Side-chain changes in a nanobody designed against PurS

The starting design is a 126-residue nanobody modelled against the phosphoribosylformylglycinamidine synthase subunit PurS from Actinomycetota. Its CDR3 loop runs along a target strand, CDR1 rests against a neighbouring helix, and CDR2 reaches acidic residues on both.

Target sequence: MPTILVEVMPKAELLDPQGKAVSGALTRLGKSEFTDVRIGKRFELTVDGPITDAIRADVQHIADEILSNSVIEDVVAITYPEAE

Starting design: EVQLVESGGGLVQPGGSLRLSCAASGRNADFFIMAWYRQAPGKGRELVAGITHRGRTLYADSVKGRFTISRDNAKNTLYLQMNSLRPEDTAVYYCVADHDFDLNSGTLRISPPAYWGQGTLVTVSS

The predicted pose of the binder on its target:
Amino acid sequence: MPTILVEVMPKAELLDPQGKAVSGALTRLGKSEFTDVRIGKRFELTVDGPITDAIRADVQHIADEILSNSVIEDVVAITYPEAE
Amino acid sequence: EVQLVESGGGLVQPGGSLRLSCAASGRNADFFIMAWYRQAPGKGRELVAGITHRGRTLYADSVKGRFTISRDNAKNTLYLQMNSLRPEDTAVYYCVADHDFDLNSGTLRISPPAYWGQGTLVTVSS
Repeated sequence: MPTILVEVMPKAELLDPQGKAVSGALTRLGKSEFTDVRIGKRFELTVDGPITDAIRADVQHIADEILSNSVIEDVVAITYPEAE
Repeated sequence: EVQLVESGGGLVQPGGSLRLSCAASGRNADFFIMAWYRQAPGKGRELVAGITHRGRTLYADSVKGRFTISRDNAKNTLYLQMNSLRPEDTAVYYCVADHDFDLNSGTLRISPPAYWGQGTLVTVSS
């Protein structure tokens, strides 16, 4: 069963509270060479059957409207398996 | 069947401007990613600029500040405004559209099957 990968990141110009919390932890551990941490989401969409053009259009819709909040996040990658 | 048709290429003097257009037509012509690539004679194709459906842009360093990518989703049309043109901008410019993309590395990766136009020649010469 093919798997489609969708990656979502916080918009670069916006605060990333989870990334900031991790950066703070690294600073408290004395790991000053790590100047920023950004945290995103990776979705693995498993499809029962071949990936059709209709599924590709659906994934675009799903990524924009369900998997991300377009106000604060960007979809930064969509990866389809190679054709069989 | 999806078709991409570029227009707007031509001969221009250094410092001049051109605007390229790419009309997408066919079934499911609402692509997540559209981009301009260019190929100078004897060279490989290189990314010029990319834009997502929601308007996030990426530019090659060599064109930042001079080129502006945009798209009109209602018309399925991609644009490239090229200002302050230089002889090194001489190339065939290709419109590209895809649903498969990756912007994470600070560049654009696209993967087959991607749709490519036939290209439009831009020549920048005195």

Residues are numbered sequentially along each chain, not by an antibody scheme. In CDR3, Phe101 and Leu103 form backbone hydrogen bonds with target Ile78 and Val76. In CDR1, Asp30 and Phe32 bond through their backbones to target Gln60, while Arg54 and Arg56 of CDR2 form salt bridges with target Asp64 and Asp74. All structures here are computed, and each outcome reflects an assessment of the predicted interface, not a measurement. Each round alters the template, meaning the best design so far.

Round 1 changes binder Arg56 to Asn in CDR2 and is predicted to weaken binding. The arginine lies against target Asp74 and pairs with its charge, which a shorter, neutral asparagine cannot do. Losing that salt bridge is the likely cost, although the variant's placement is uncertain.

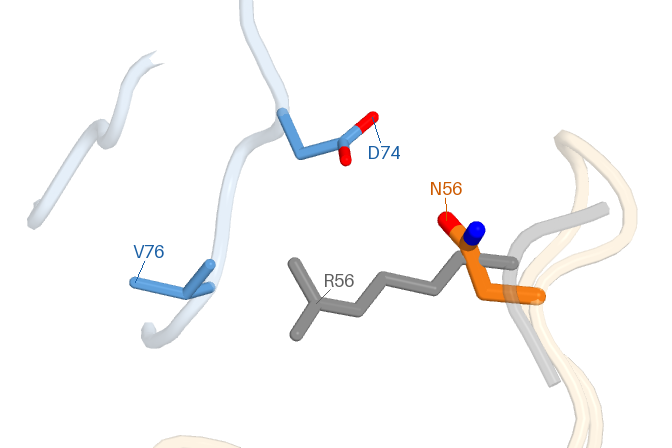
Binder Arg56 to Asn near target Asp74 and Val76, with the old side chain gray, the new one orange and target residues blue. Dashes in these pictures mark polar contacts in a single prediction; only those that persist from model to model count as bonds in the text.

Round 2 changes Phe32 to Tyr in CDR1, and the modelled interface improves greatly. The ring keeps its contacts with target Gln60 and Asp64 on the helix and Val75 and Ile78 on the strand, and the backbone bond to Gln60 remains. The added hydroxyl forms a hydrogen bond with Asp64, which probably explains the gain. Tyr32 enters the template.

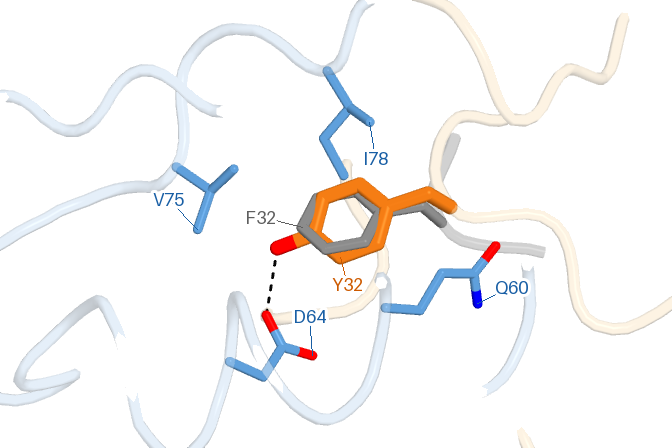
Binder Phe32 to Tyr with target Gln60, Asp64, Val75 and Ile78.

In round 3, Tyr32 to Gln underperforms in silico. Glutamine still meets target Gln60 and Ile78 but no longer engages Asp64 or Val75. Binder residues 30, 32 and 99 also lose their hydrogen bonds to Gln60, while binder His53 gains one, suggesting that the loops settle differently against the helix.

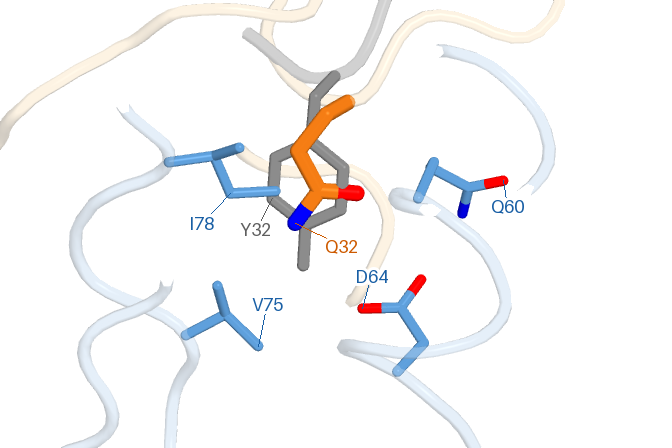
Binder Tyr32 to Gln with target Gln60, Asp64, Val75 and Ile78.

Round 4, Phe31 to Gln in CDR1, is predicted to weaken binding sharply. Phe31 only grazes target Gln60, and the variant cannot be placed reliably, so direct contacts do not explain the loss. The ring may instead support the shape of the loop.

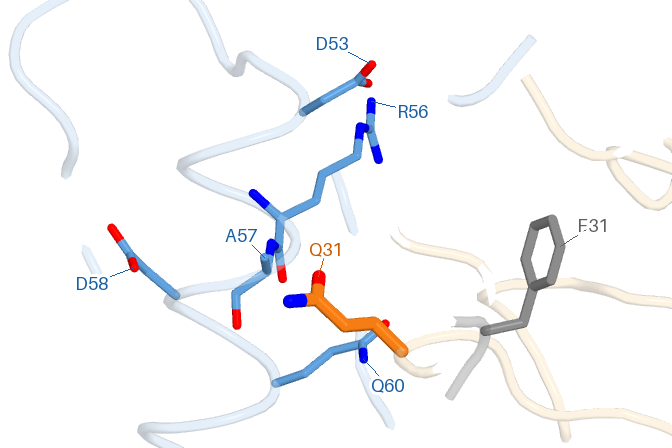
Binder Phe31 to Gln, overlaid on the template pose, near target Arg56, Ala57 and Gln60.

With Asp100 to Trp in CDR3, in round 5, the modelled interface deteriorates severely. The aspartate sits against target Tyr80 and hydrogen bonds to its backbone. Tryptophan cannot accept such a bond and is much bulkier, either of which could explain why no dependable binding arrangement emerges.

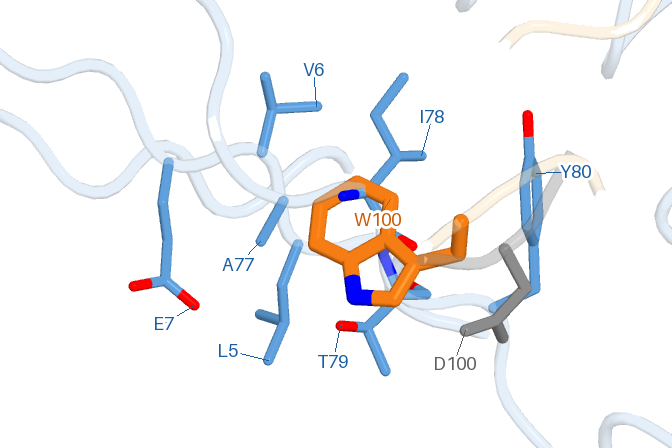
Binder Asp100 to Trp, overlaid on the template pose, near target Ile78, Thr79 and Tyr80.

Round 6 changes Phe101 to Tyr in CDR3 and underperforms by a wide margin in silico. Phe101 lies along target Val75, Val76, Ala77 and Ile78, all nonpolar residues. The variant's position is unresolved, but a plausible reason is that this site takes a hydroxyl out of water without offering it a partner, as target Asp64 does for binder Tyr32.

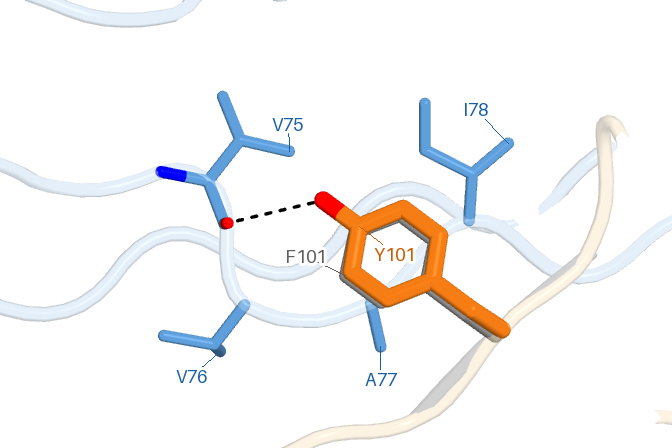
Binder Phe101 to Tyr with target Val75, Val76, Ala77 and Ile78.

Round 7 combines Tyr32 to Lys in CDR1 with Leu103 to Val in CDR3, and predicted binding is much weaker. Lysine removes the ring that spans the target's helix and strand, while valine branches close to the backbone that bonds to target Val76. The variant has no reliable placement, and the two effects cannot be separated.

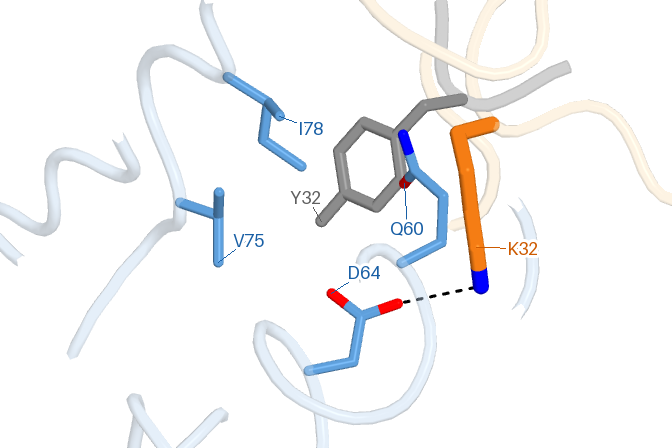
Binder Tyr32 to Lys with target Gln60, Asp64, Val75 and Ile78.

In round 8, Asp102 to Tyr in CDR3 makes the modelled interface deteriorate. Aspartate rests against target Ala77, whereas the larger tyrosine only brushes Val76 and Ala77. Binder Asn104 trades its hydrogen bond with target Glu7 for contact with Val76, and binder Asp100 loses its packing against target Tyr80. The ring appears to disturb its neighbours while adding little itself.

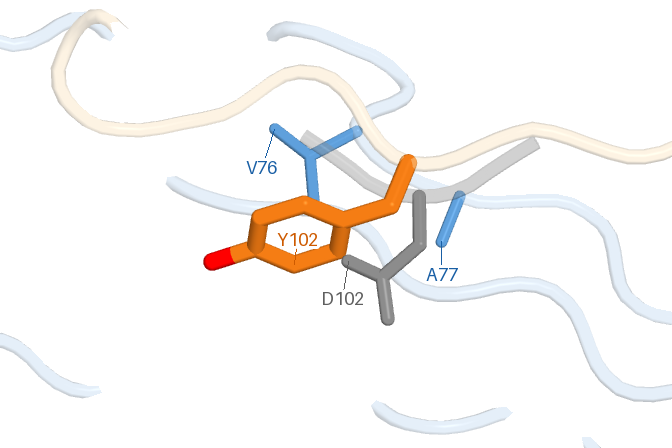
Binder Asp102 to Tyr with target Val76 and Ala77.

Round 9 pairs Tyr32 to His with Leu103 to Gly and strongly underperforms in silico. Histidine may be too short to reach target Asp64, and glycine may loosen the backbone that pairs with target Val76. The predicted complex is too uncertain to support either explanation over the other.

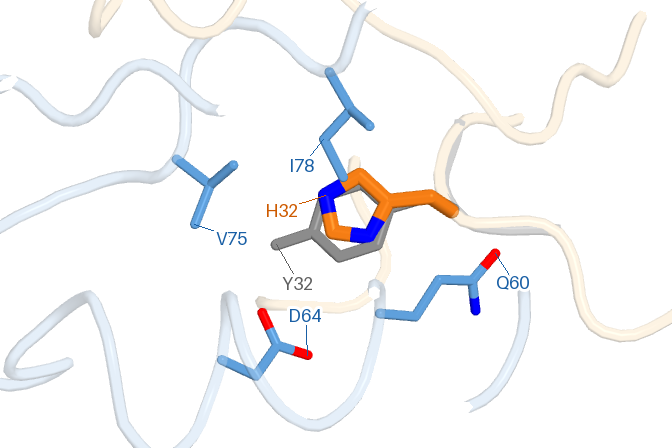
Binder Tyr32 to His, overlaid on the template pose, with target Gln60, Asp64, Val75 and Ile78.

Round 10 changes Leu103 to Arg alone, which is predicted to weaken binding greatly. Leucine's only steady contact is its backbone bond to target Val76, which arginine could in principle keep, yet the variant finds no well-defined position. The contacts do not account for this, though the leucine side chain may help hold CDR3 in shape.

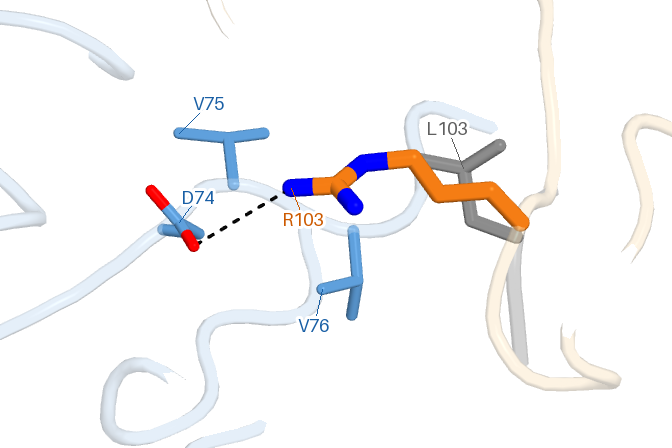
Binder Leu103 to Arg with target Asp74, Val75 and Val76.

In round 11, Ser111 to Asp in CDR3 leaves the modelled interface essentially unchanged. Serine makes only marginal contact with target Ala83, and aspartate has no lasting partner. A salt bridge appears elsewhere, between binder Arg27 and target Asp53, without a net benefit. The template keeps Ser111.

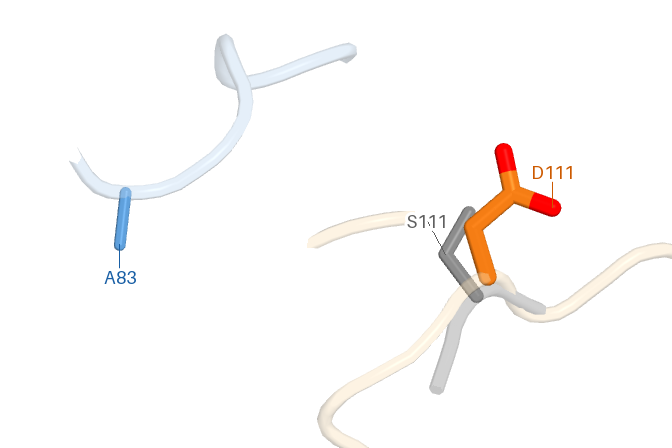
Binder Ser111 to Asp near target Ala83.

Round 12 changes Phe31 to Glu, and the modelled interface deteriorates steeply. As with glutamine, the variant cannot be positioned with confidence, and the ring's faint contact with target Gln60 is too little to explain it. Similar results from a neutral and a charged replacement point to the loss of the phenylalanine itself.

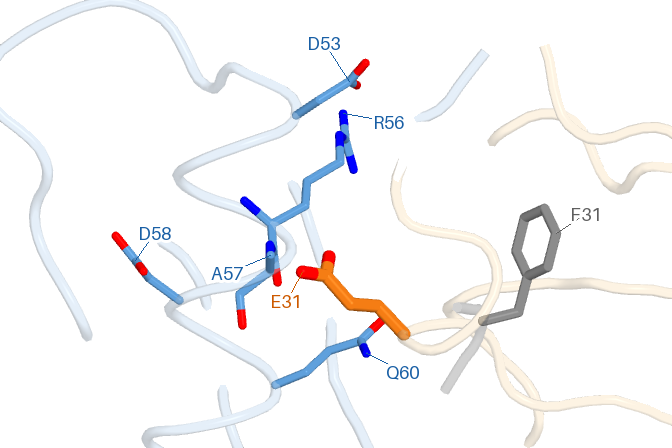
Binder Phe31 to Glu, overlaid on the template pose, near target Asp53, Ala57 and Gln60.

Round 13 makes two CDR3 changes, Phe101 to His and Leu103 to Thr, and is predicted to weaken binding substantially. Both put more polar side chains on the segment that pairs with target Val76 and Ile78, and no trustworthy arrangement results. This fits a need for nonpolar residues here, although neither change is isolated.

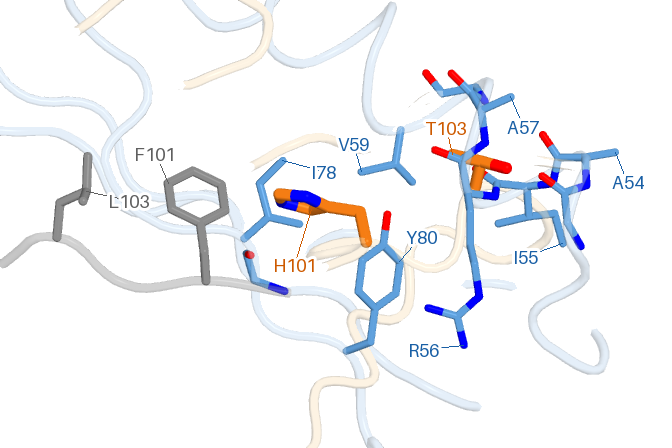
Binder Phe101 to His and Leu103 to Thr, overlaid on the template pose, with target residues including Arg56, Ile78 and Tyr80.

In round 14, Tyr32 to Met underperforms the template in silico. Methionine preserves contact with target Gln60, Val75 and Ile78 but loses the backbone bond to Gln60 and its hold on Asp64. The salt bridge from binder Arg54 to Asp64 also disappears. Nonpolar bulk alone thus seems unable to replace tyrosine.

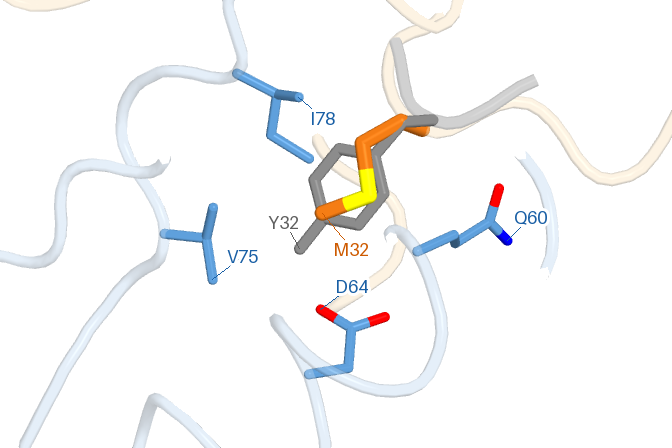
Binder Tyr32 to Met with target Gln60, Asp64, Val75 and Ile78.

Round 15 joins Phe101 to His with Pro113 to Leu, both in CDR3, and the modelled interface deteriorates markedly. In the template, Phe101 covers target Val75 to Ile78, while Pro113 has no persistent target contact. Round 6 makes position 101 the likelier cause, but the changes come together and the variant's placement is unreliable.

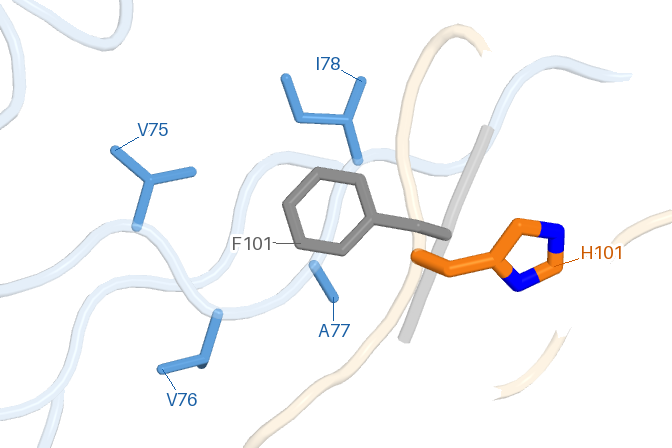
Binder Phe101 to His, overlaid on the template pose, with target Val75, Val76, Ala77 and Ile78.

Round 16 changes Pro113 to Arg and is predicted to strengthen binding. Where proline has no steady partner, arginine reaches far enough to touch target Tyr80 and Glu82 lightly. Such sparse contacts explain little by themselves, but attraction to the acidic end of the target chain may contribute. Arg113 joins Tyr32 in the template.

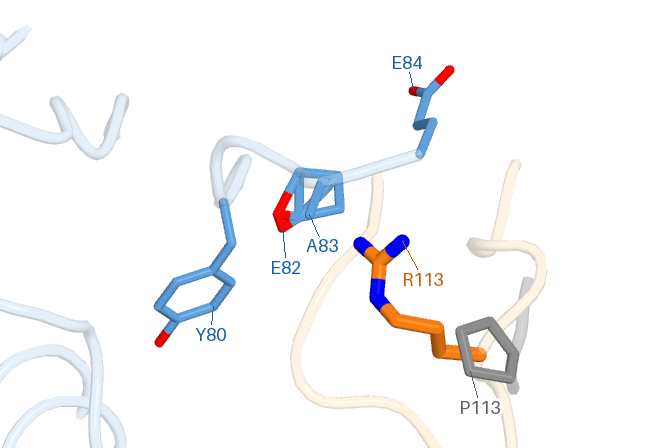
Binder Pro113 to Arg with target Tyr80, Glu82, Ala83 and Glu84.

In round 17, Asp30 to Arg together with Tyr32 to His in CDR1 heavily underperforms in silico. Both positions lose their backbone bonds to target Gln60. Arg30 merely skims target Ala57, Gln60 and His61, and His32 retains Gln60 and Ile78 but not Asp64 or Val75. Binder His99 also loses its bond to Gln60. New helix contacts from binder Asn28 and His53 evidently do not compensate, and the share due to each change is unknown.

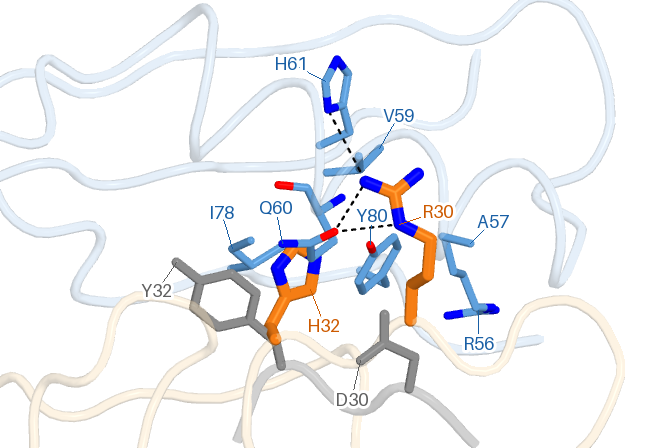
Binder Asp30 to Arg and Tyr32 to His with target Ala57, Gln60, His61 and Ile78.

Round 18, Asn104 to Ile in CDR3, is predicted to weaken binding. Isoleucine lies against target Glu7 and Val76 but cannot reproduce asparagine's hydrogen bond to Glu7. Binder His99 gains contact with target Tyr80, and binder Asp102 no longer sits close to the like charge of Glu7. Leaving that glutamate without its polar partner may outweigh these gains.

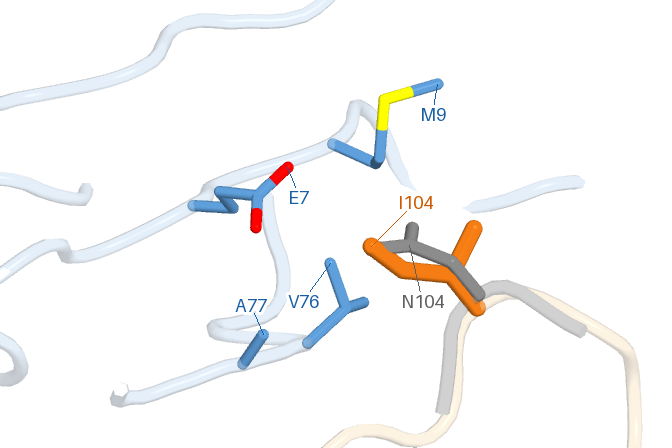
Binder Asn104 to Ile with target Glu7, Met9, Val76 and Ala77.

Round 19 combines His99 to Phe with Asp102 to Arg in CDR3 and outperforms the template in silico. Phe99 keeps the contact with target Arg56 and replaces a hydrogen bond to Gln60 with packing. Arg102 still rests against target Ala77 and turns a like-charge approach to Glu7 into a salt bridge, while binder Asn104 loses its bond to that glutamate. The charge reversal is a plausible source of the gain, but neither change is tested alone. Both are carried forward.

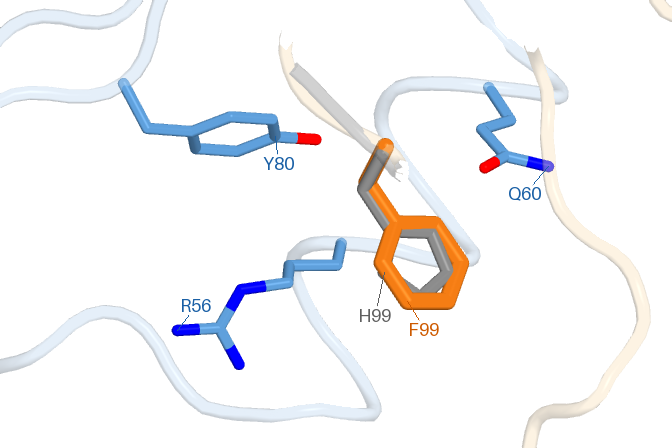
Binder His99 to Phe with target Arg56, Gln60 and Tyr80.

The best design overall is the variant from round 19: EVQLVESGGGLVQPGGSLRLSCAASGRNADFYIMAWYRQAPGKGRELVAGITHRGRTLYADSVKGRFTISRDNAKNTLYLQMNSLRPEDTAVYYCVADFDFRLNSGTLRISPRAYWGQGTLVTVSS

It differs from the start by Phe32 to Tyr, His99 to Phe, Asp102 to Arg and Pro113 to Arg, and it far outperforms the start in silico. In its confidently predicted interface, binder Arg113 forms a salt bridge with target Glu82, binder Asn28 hydrogen bonds to target Asp53, and binder Arg54 adds bonds to target Ser68, Ser70 and the backbone of Asp64.

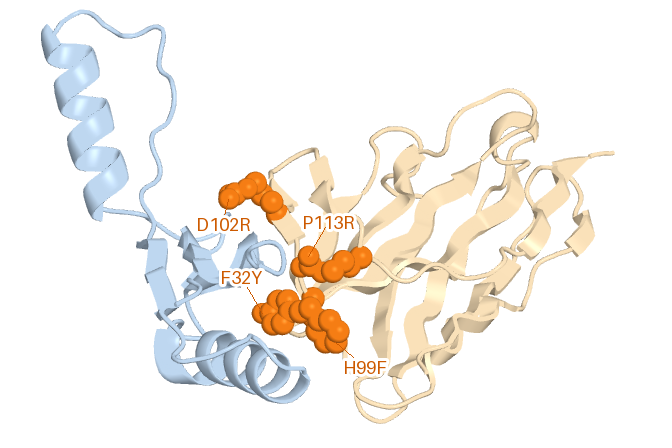
The whole final complex, with the target pale blue, the binder pale orange and the side chains that differ from the start as orange spheres.

Against this target, the predictions favor a binder that pairs its CDR3 backbone with target Val76 and Ile78 while CDR1 holds Gln60 on the helix. Binder position 101 does best with phenylalanine against the nonpolar strand, flanked by aspartate at 100 and leucine at 103. Position 32 does best with tyrosine, the only residue tried there that is seen both to span helix and strand and to hydrogen bond with target Asp64. Phenylalanine is also preferred at 31, despite its minimal contact.

Around this core, the predictions favor arginines facing the target's acidic residues: binder positions 54, 56, 102 and 113 meet Asp64, Asp74, Glu7 and Glu82, respectively, with Arg102 supported only alongside Phe99. They disfavor polar replacements at 31, 101 and 103, including arginine at 103, as well as large aromatic residues at 100 and 102 and a nonpolar residue at 104 that leaves target Glu7 without a polar partner.